The target is a four helix bundle protein from a Cloacimonadota bacterium.

Target sequence: MNEEKKTKSIQKKFDLQDWFIDYAVRIIHVSEQLPETKAGKYISYQILRSSTSLAANYGEAQSDESKADFIHKLKIFLFLKELRENEVWLKIILSAKLIKPSTKLSPLLQETHELISILFKSIDTAKKKHA

Starting antibody Fv, with its heavy chain (HC) and light chain (LC) each numbered sequentially: VH: QVQLVESGGGVVKPGGSLRVSCVVSGFDDGFDSEHWVRQAPGKGLEWVSSITGSGKFKNYAESVKGRFTISRDNAKNSLYLQMNSLRAEDTAVYYCARGDILDPRNRYLDPWGQGTLVTVSS VL: QAVVTQPPSVSGAPGQRVIISCTGSGSNIGGIFGVHWYQQLPGTAPKLLIYGNSNRPSGVPDRFSGSKSGTSASLAITGLQAEDEADYYCQSSGRSNTLVFGGGTKLTVL

In silico complex, binder last:
């Protein structure tokens, strides 16, 4: 009955997980360019922790009705929290010019915002299905 | 302006080894990557391997994993591809090319070198 | 593994429009990863023609244009000229920071 819909859902979920892993790897590259100062080391630790938690949490926060509604919503909320935290760290790196050339970080900030928007829309769609 | 020049191609027997090199000149901002792409005679382009500017992150096509090793010497601005256990299907022109590691929408290769021919023949 | 597919050949007369397609999956063409196009003239290295789905590098005429929709991308060439006779490749990213090329399309100008 819904084999095509199920196949598309599986592909979308699989693609987004690969996207988050790729994103986390790129944040690792950014952290390697931060200066060896107290601020640089602190921000490096924070952005690495946030980004690796993001990749791990998304792998567990799979979509659909396979899990209890409360646990699913909690995992998605924690995932959005990590993305928004990462956005703040990237903004700080940009504003404080901790990396040169800082202009290479602007696309990464825009991408972070797009990922937040995608997840928010995914939650919004799920609410409409269960309303 | 960035220029890439490959060298080290030649004729080698199956099972043999060969190292190709690429000298990268011009500007490098630390978020660049270097790539090997090959093209068998009369065939299309096949991505082979990449390495980040730091040298810490390397990727390989499945067809070459375990046989090829990419490396970089930043003091010499040189990229290397060590090819072991060579097979007839590894016969190709090997190009080096420059990419970017931060923006997934801009993972294109520009510029390219002119290539070096590797022939694996019994 | 996911494959990126191009027609093996296309042809057109001078002045006409041709379209070269590039089809993949959600893990490559259909994802966030940009689709790029290269022109390879006979006996030469590939040259970047279109990047990030639709952007032209400096020096590429505006008669070359790119687009992407879903898991497909297209290169359009208008005002076809004899010197456009070449091989054309699309490229996206694959999984684990790999790159994926289409099989290539030979353009013949009649």
């Amino acid at each position: 009955m819904n084999e095509e819909k199920k196949t598309k859902s599986i592909q979308k979920k699989f693609d987004l997980q690969d996207w988050f892993i790729d994103y986390a790897v790129r944040i690792i590259h950014v952290s390697e360019q931060l200066p060896e100062t107290k601020a640089g080391k602190y921000i490096s630790y924070q952005i690495l922790r946030s980004s690796t938690s993001l990749a791990a949490n998304y792998g567990e926060a799979q979509s659909d009705e396979s899990k209890a509604d409360f646990i699913h919503k909690l995992k998605i909320f924690l995932f959005l929290k990590e993305l928004r935290e990462n956005e703040v760290w990237l903004k700080i790196i940009l504003s404080a010019k901790l990396i040169k050339p800082s202009t290479k970080l602007s696309p990464l900030l825009q991408e972070t915002h797009e990922l937040i928007s995608i997840l928010f829309k995914s939650i919004d769609t799920a609410k409409k299905k269960h309303a | 302006q960035v220029q890439l020049v490959e060298s080290g191609g030649g004729v080698v027997k199956p099972g043999g080894s060969l190292r190709v090199s690429c000298v990268v000149s011009g500007f490098d901002d630390g978020f660049d990557s270097e790539h090997w792409v090959r093209q068998a005679p009369g065939k299309g382009l096949e991505w082979v391997s990449s390495i980040t500017g730091s040298g810490k992150f390397k990727n390989y096509a499945e067809s070459v994993k375990g046989r090829f090793t990419i490396s970089r010497d930043n003091a010499k601005n040189s990229l290397y591809l060590q090819m072991n256990s060579l097979r007839a299907e590894d016969t190709a022109v090997y190009y080096c090319a420059r990419g970017d590691i931060l923006d997934p929408r801009n993972r294109y290769l520009d510029p390219w070198g002119q290539g070096t021919l590797v022939t694996v023949s019994s | 593994q996911a494959v990126v597919t191009q027609p093996p050949s296309v042809s057109g007369a001078p002045g006409q429009r041709v379209i070269i397609s590039c089809t993949g999956s959600g893990s490559n063409i259909g994802g966030i990863f940009g689709v790029h196009w290269y022109q390879q003239l006979p006996g030469t290295a590939p040259k970047l023609l279109i990047y990030g789905n639709s952007n032209r590098p400096s020096g590429v005429p505006d008669r070359f244009s790119g687009s992407k929709s879903g898991t497909s991308a297209s290169l359009a060439i208008t005002g076809l000229q004899a010197e456009d006779e070449a091989d054309y490749y699309c490229q996206s990213s694959g999984r684990s920071n790999t790159l994926v090329f289409g099989g290539g399309t030979k353009l013949t100008v009649l």

All structures and outcomes are computed rather than measured, with each effect judged by comparing predicted interfaces.

The first design has tyrosine in place of both HC Asp32 and HC Arg105. By the model, it is about as likely to bind as the starting antibody, which remains the incumbent. HC Asp32 originally forms a salt bridge with target Lys104, and HC Arg105 with target Glu114, whereas neither tyrosine finds a lasting partner. These bridges therefore appear dispensable, perhaps because exposed ion pairs often gain little over contact with water.

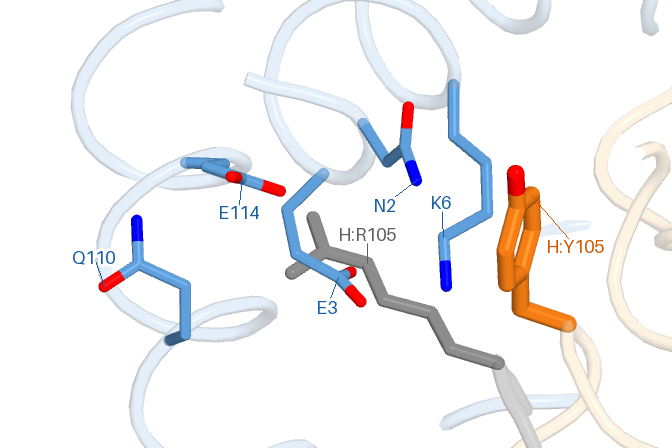
Tyrosine (orange) in place of HC Arg105 (gray), with target residues including Gln110 and Glu114 in blue. Only one of the repeated predictions is pictured each time, with dashes for its possible hydrogen bonds; some don't hold up in repeat predictions, and the text doesn't count them.

Valine in place of HC Ile101, in CDR-H3, leaves the predicted chance of binding essentially unchanged. Both branched side chains rest against target His29, so the extra carbon of isoleucine seems unnecessary. HC Phe57 also loses contact with target Glu32, at no evident cost. The incumbent stays.

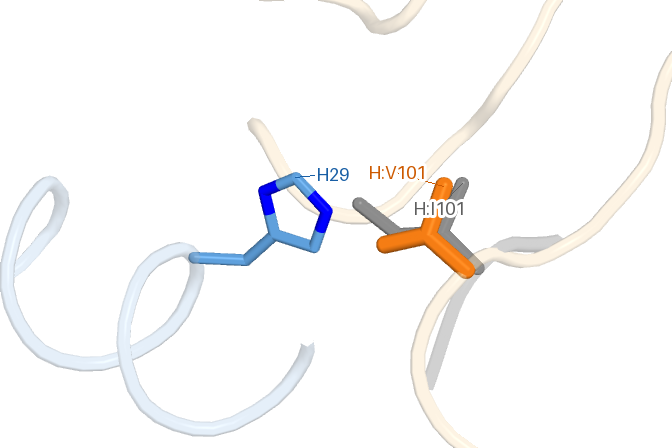
Valine in place of HC Ile101, beside target His29.

A design with glutamate in place of HC Phe57 and asparagine in place of LC Ser27 is less likely to bind, by the model. In the incumbent, the CDR-H2 phenylalanine lies across target Ile28, His29 and Glu32, while the CDR-L1 serine has no consistent contact. The variant cannot be placed reliably. Trading an aromatic ring for a negative charge near target Glu32 is a plausible cause, although the two changes are not tested separately.

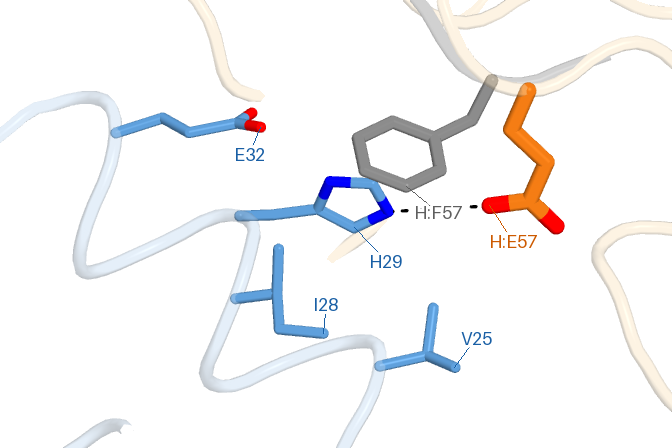
Glutamate in place of HC Phe57, with target Val25, Ile28, His29 and Glu32.

With aspartate in place of HC Thr52, in CDR-H2, the model finds binding about as likely as before. Threonine only grazes target His29, whereas aspartate sits against it and forms a hydrogen bond. The cost of stripping water from a carboxylate may cancel that gain, and the change is not kept.

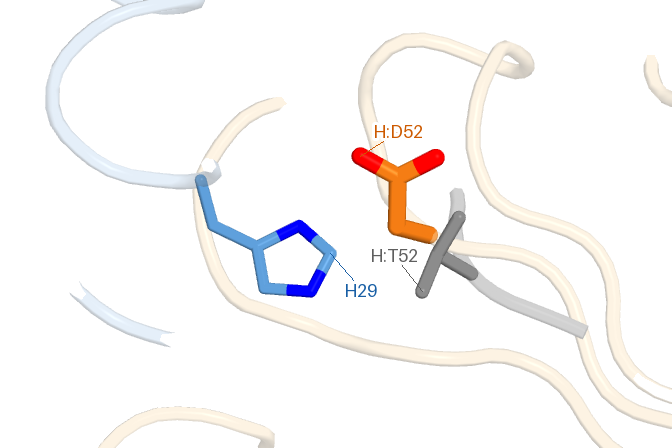
Aspartate in place of HC Thr52, next to target His29.

Phenylalanine in place of HC Asp29, in CDR-H1, lowers the modelled likelihood of binding. The aspartate touches target Pro101 and forms a salt bridge with target Lys104, where a loop meets a helix. No dependable arrangement emerges for the variant, so this design alone cannot distinguish the loss of the charge from poor accommodation of a large ring.

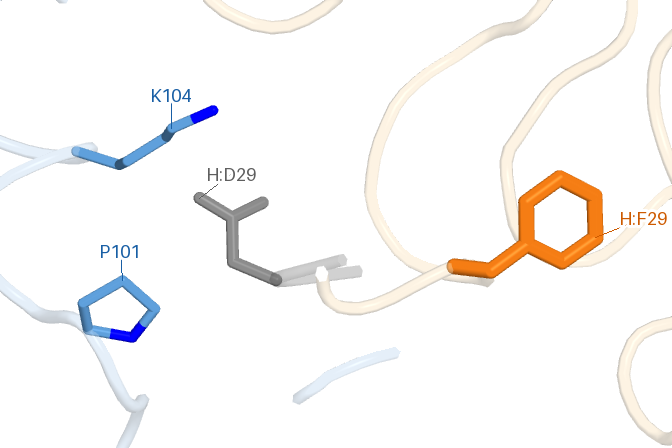
Phenylalanine in place of HC Asp29, overlaid on the incumbent's pose with target Pro101 and Lys104.

Proline in place of HC Arg107, together with glycine in place of LC Arg95, gives a design predicted to be less likely to bind. Both arginines meet an acidic stretch of helix. The one in CDR-H3 pairs with target Asp22, despite the like charge of target Arg26 nearby, and the one in CDR-L3 pairs with target Asp18 while leaning on target Phe14. The variant's contacts are uncertain, but neither replacement can form a salt bridge, and both could alter loop shape. Either change or both may be responsible.

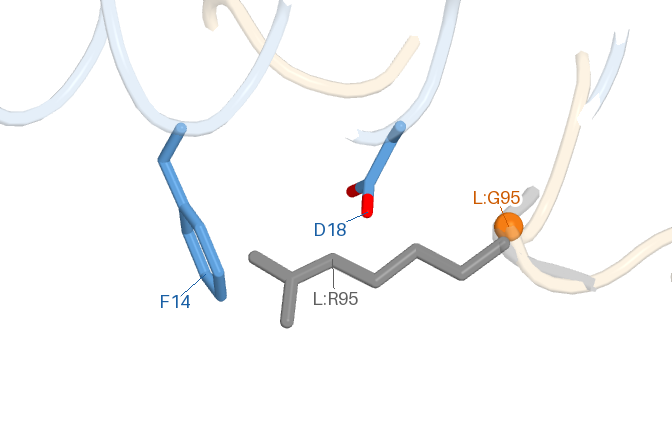
Glycine in place of LC Arg95, superimposed on the incumbent's pose with target Phe14 and Asp18.

Arginine in place of HC Ile101 makes the antibody far less likely to bind, according to the model. Isoleucine fits against target His29, but the arginine variant has no trustworthy docked position. Since valine is tolerated here, the site probably suits a compact nonpolar group. A long cationic side chain may be crowded, or repelled by target Arg26.

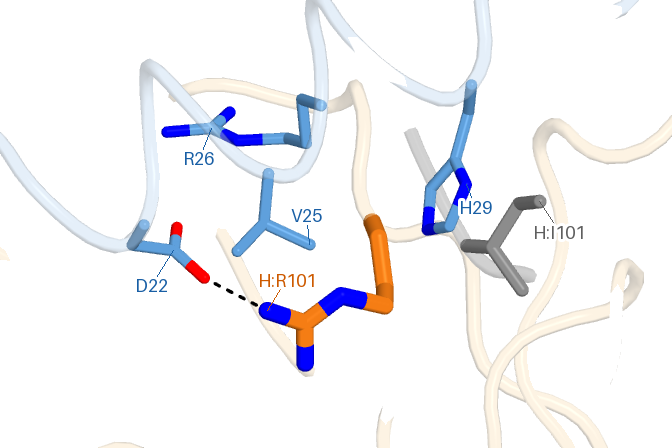
Arginine in place of HC Ile101, among target Asp22, Val25, Arg26 and His29.

Leucine in place of LC Ile32, in CDR-L1, is roughly level with the incumbent in its predicted chance of binding and is not adopted. Leucine lies against target Trp19 as isoleucine does, suggesting that this aromatic surface accepts either branching pattern. The contact between HC Phe57 and target Glu32 again disappears without apparent penalty.

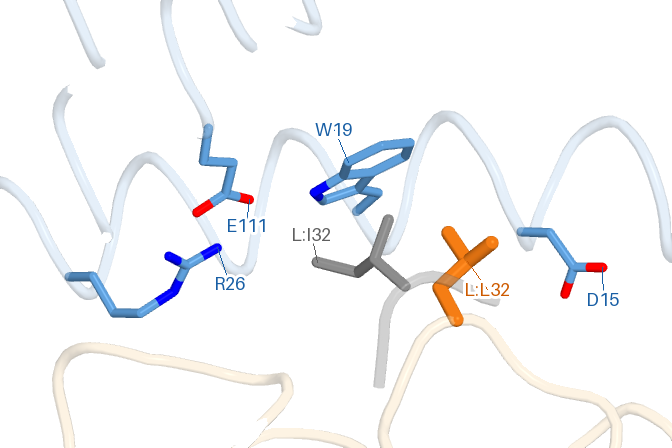
Leucine in place of LC Ile32, with target Asp15, Trp19, Arg26 and Glu111.

The next design combines glycine in place of HC Lys56 with alanine in place of LC Ile32, and the model rates it less likely to bind. The CDR-H2 lysine only brushes target Glu32, while the isoleucine rests on target Trp19. The variant's placement is too uncertain to assign contacts. Alanine may be too short to cover the tryptophan as isoleucine and leucine do, but lost charge or added flexibility in CDR-H2 could also contribute.

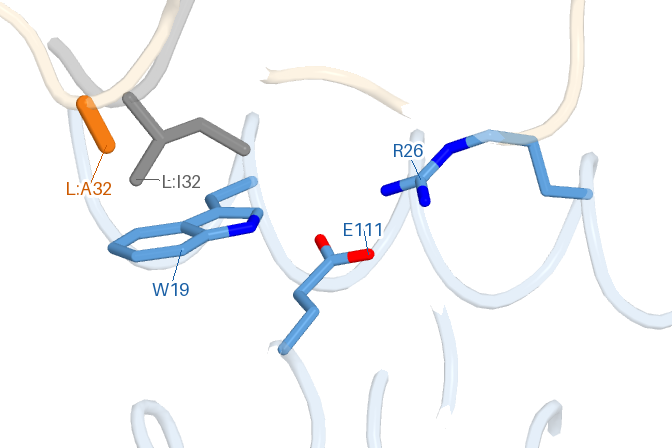
Alanine in place of LC Ile32, with target Trp19, Arg26 and Glu111.

With valine in place of HC Ile101 and isoleucine in place of HC Pro104, the design is more likely to bind, by the model. Valine preserves the contact with target His29. The proline touches target Arg26, and the isoleucine that replaces it extends this packing to target Asp22. Because valine alone makes little difference, the gain probably comes from HC Ile104, on its own or in concert with the valine. Charged residues have carbon stems against which an aliphatic side chain can settle, which may explain the fit. Both changes are carried forward in the new incumbent.

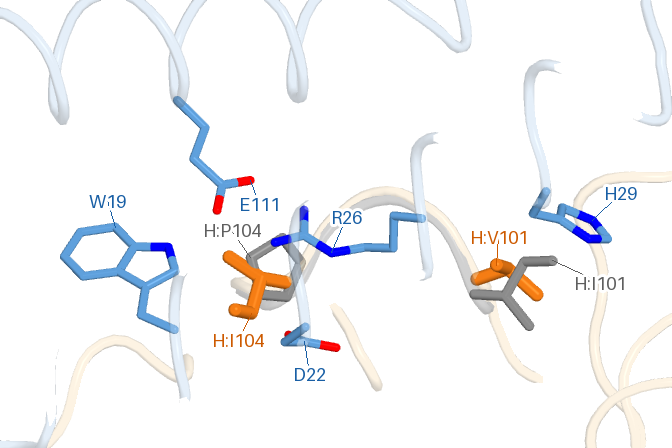
Isoleucine in place of HC Pro104 and valine in place of HC Ile101, with target residues including Asp22, Arg26 and His29.

Tryptophan in place of HC Ile104, paired with valine in place of LC Phe33, makes predicted binding less likely than for this incumbent. The tryptophan retains contact with target Arg26 but exchanges target Asp22 for Trp19. LC Phe33 only skims target Asp22 in the incumbent, and valine there has no persistent contact. Reduced packing around that aspartate could explain the decline, though the effect cannot be assigned to one change.

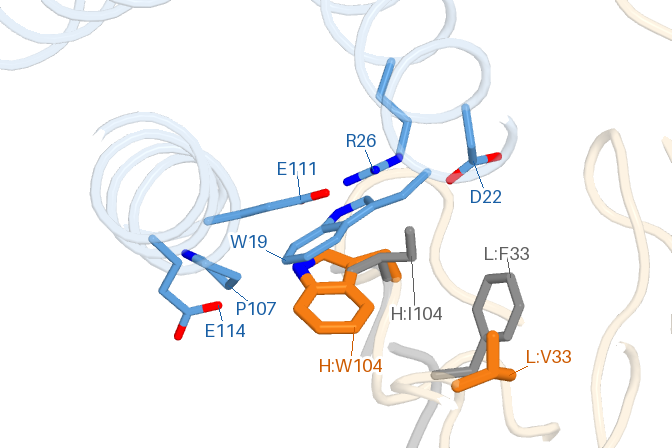
Tryptophan in place of HC Ile104 and valine in place of LC Phe33, with target residues including Trp19, Asp22 and Arg26.

Serine in place of LC Gly31, in CDR-L1, yields a design that the model considers more likely to bind. Glycine has no regular partner, whereas serine lies against target Phe14 and hydrogen bonds to its backbone. Other residues also engage this target loop: LC Gly26 forms a main-chain hydrogen bond with the backbone of target Phe14, LC Phe33 meets the same residue, and LC Arg95 bonds to the backbone of target Lys12. Loops often leave backbone groups free for a small polar side chain, and replacing glycine may also steady CDR-L1. This design becomes the incumbent.

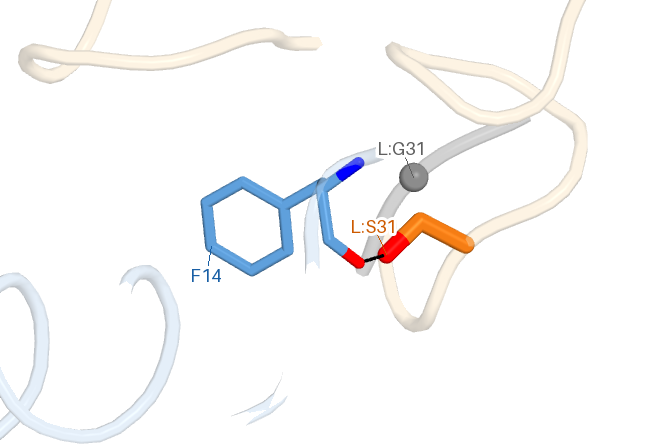
Serine in place of LC Gly31, beside target Phe14.

With aspartate in place of HC Ser54, in CDR-H2, binding becomes far less likely in the model. Serine makes glancing contact with target Glu32, and aspartate does little more with target Glu32 and Gln33. Elsewhere, HC Leu102 gains packing against target Arg26 and Val30, HC Ile104 trades target Asp22 for Glu111, and target Phe14 loses its hydrogen bond to LC Gly26 and its packing with LC Ser31. Repulsion from target Glu32 may shift the antibody enough to disturb the light chain's hold on the loop.

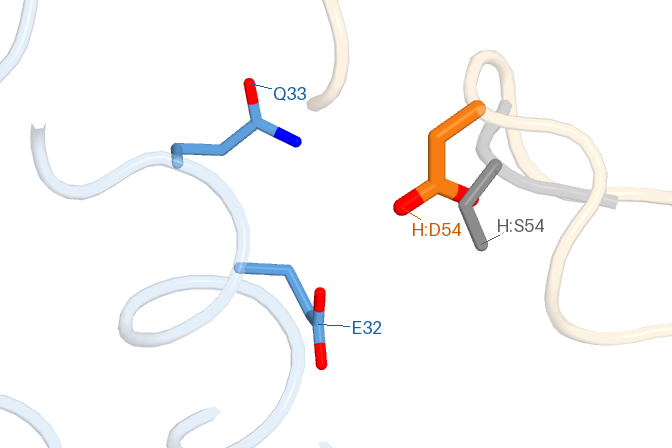
Aspartate in place of HC Ser54, near target Glu32 and Gln33.

Serine in place of HC Asp29 leaves the design about as likely to bind as the incumbent, by the model, and is not retained. Packing against target Pro101 and Lys104 is lost, along with the salt bridge to that lysine, while HC Leu102 gains contact with target Val30. The charge thus seems optional. The earlier result with phenylalanine more plausibly reflects bulk, although the two changes are made in different backgrounds.

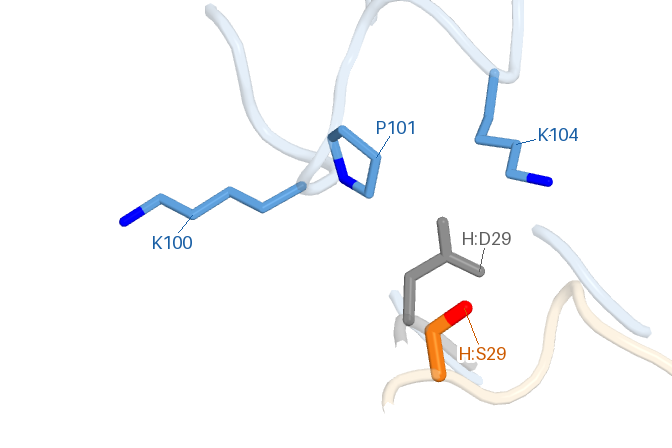
Serine in place of HC Asp29, with target Lys100, Pro101 and Lys104.

The best design overall carries valine in place of HC Ile101, isoleucine in place of HC Pro104 and serine in place of LC Gly31. By the model it is far more likely to bind than the starting antibody, and its interface is predicted with moderate confidence.

Its sequence is: VH: QVQLVESGGGVVKPGGSLRVSCVVSGFDDGFDSEHWVRQAPGKGLEWVSSITGSGKFKNYAESVKGRFTISRDNAKNSLYLQMNSLRAEDTAVYYCARGDVLDIRNRYLDPWGQGTLVTVSS VL: QAVVTQPPSVSGAPGQRVIISCTGSGSNIGSIFGVHWYQQLPGTAPKLLIYGNSNRPSGVPDRFSGSKSGTSASLAITGLQAEDEADYYCQSSGRSNTLVFGGGTKLTVL

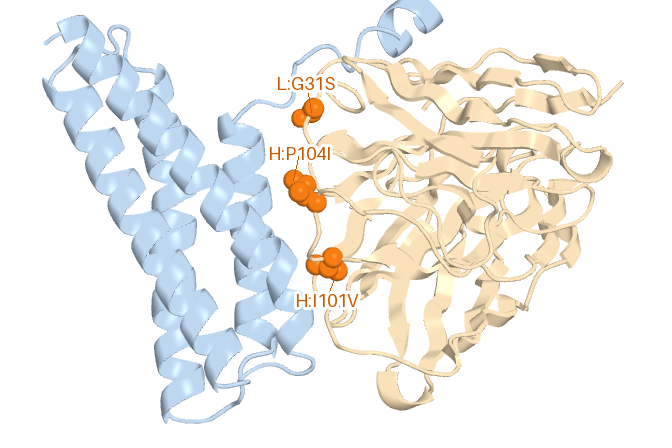
The whole final complex, with the target in pale blue, the binder in pale orange and the side chains that differ from the start as orange spheres.

Against this target, the predictions favor moderately sized nonpolar side chains on the helical surface: valine or isoleucine at HC 101 for target His29, isoleucine at HC 104 for target Asp22 and Arg26, and isoleucine or leucine at LC 32 for target Trp19. They also favor serine at LC 31, whose hydroxyl can reach the loop backbone at target Phe14. Paired changes suggest, less firmly, keeping aromatic HC Phe57 over target Ile28 and His29, and HC Arg107 and LC Arg95 opposite target Asp22 and Asp18. HC Phe31, Asp100 and Leu102 contribute contacts around target Lys104 but are never varied, while the salt bridges from HC Asp29, Asp32 and Arg105 appear expendable. The predictions argue most strongly against arginine at HC 101 and aspartate at HC 54, near target Glu32, and they also disfavor a bulky phenylalanine at HC 29.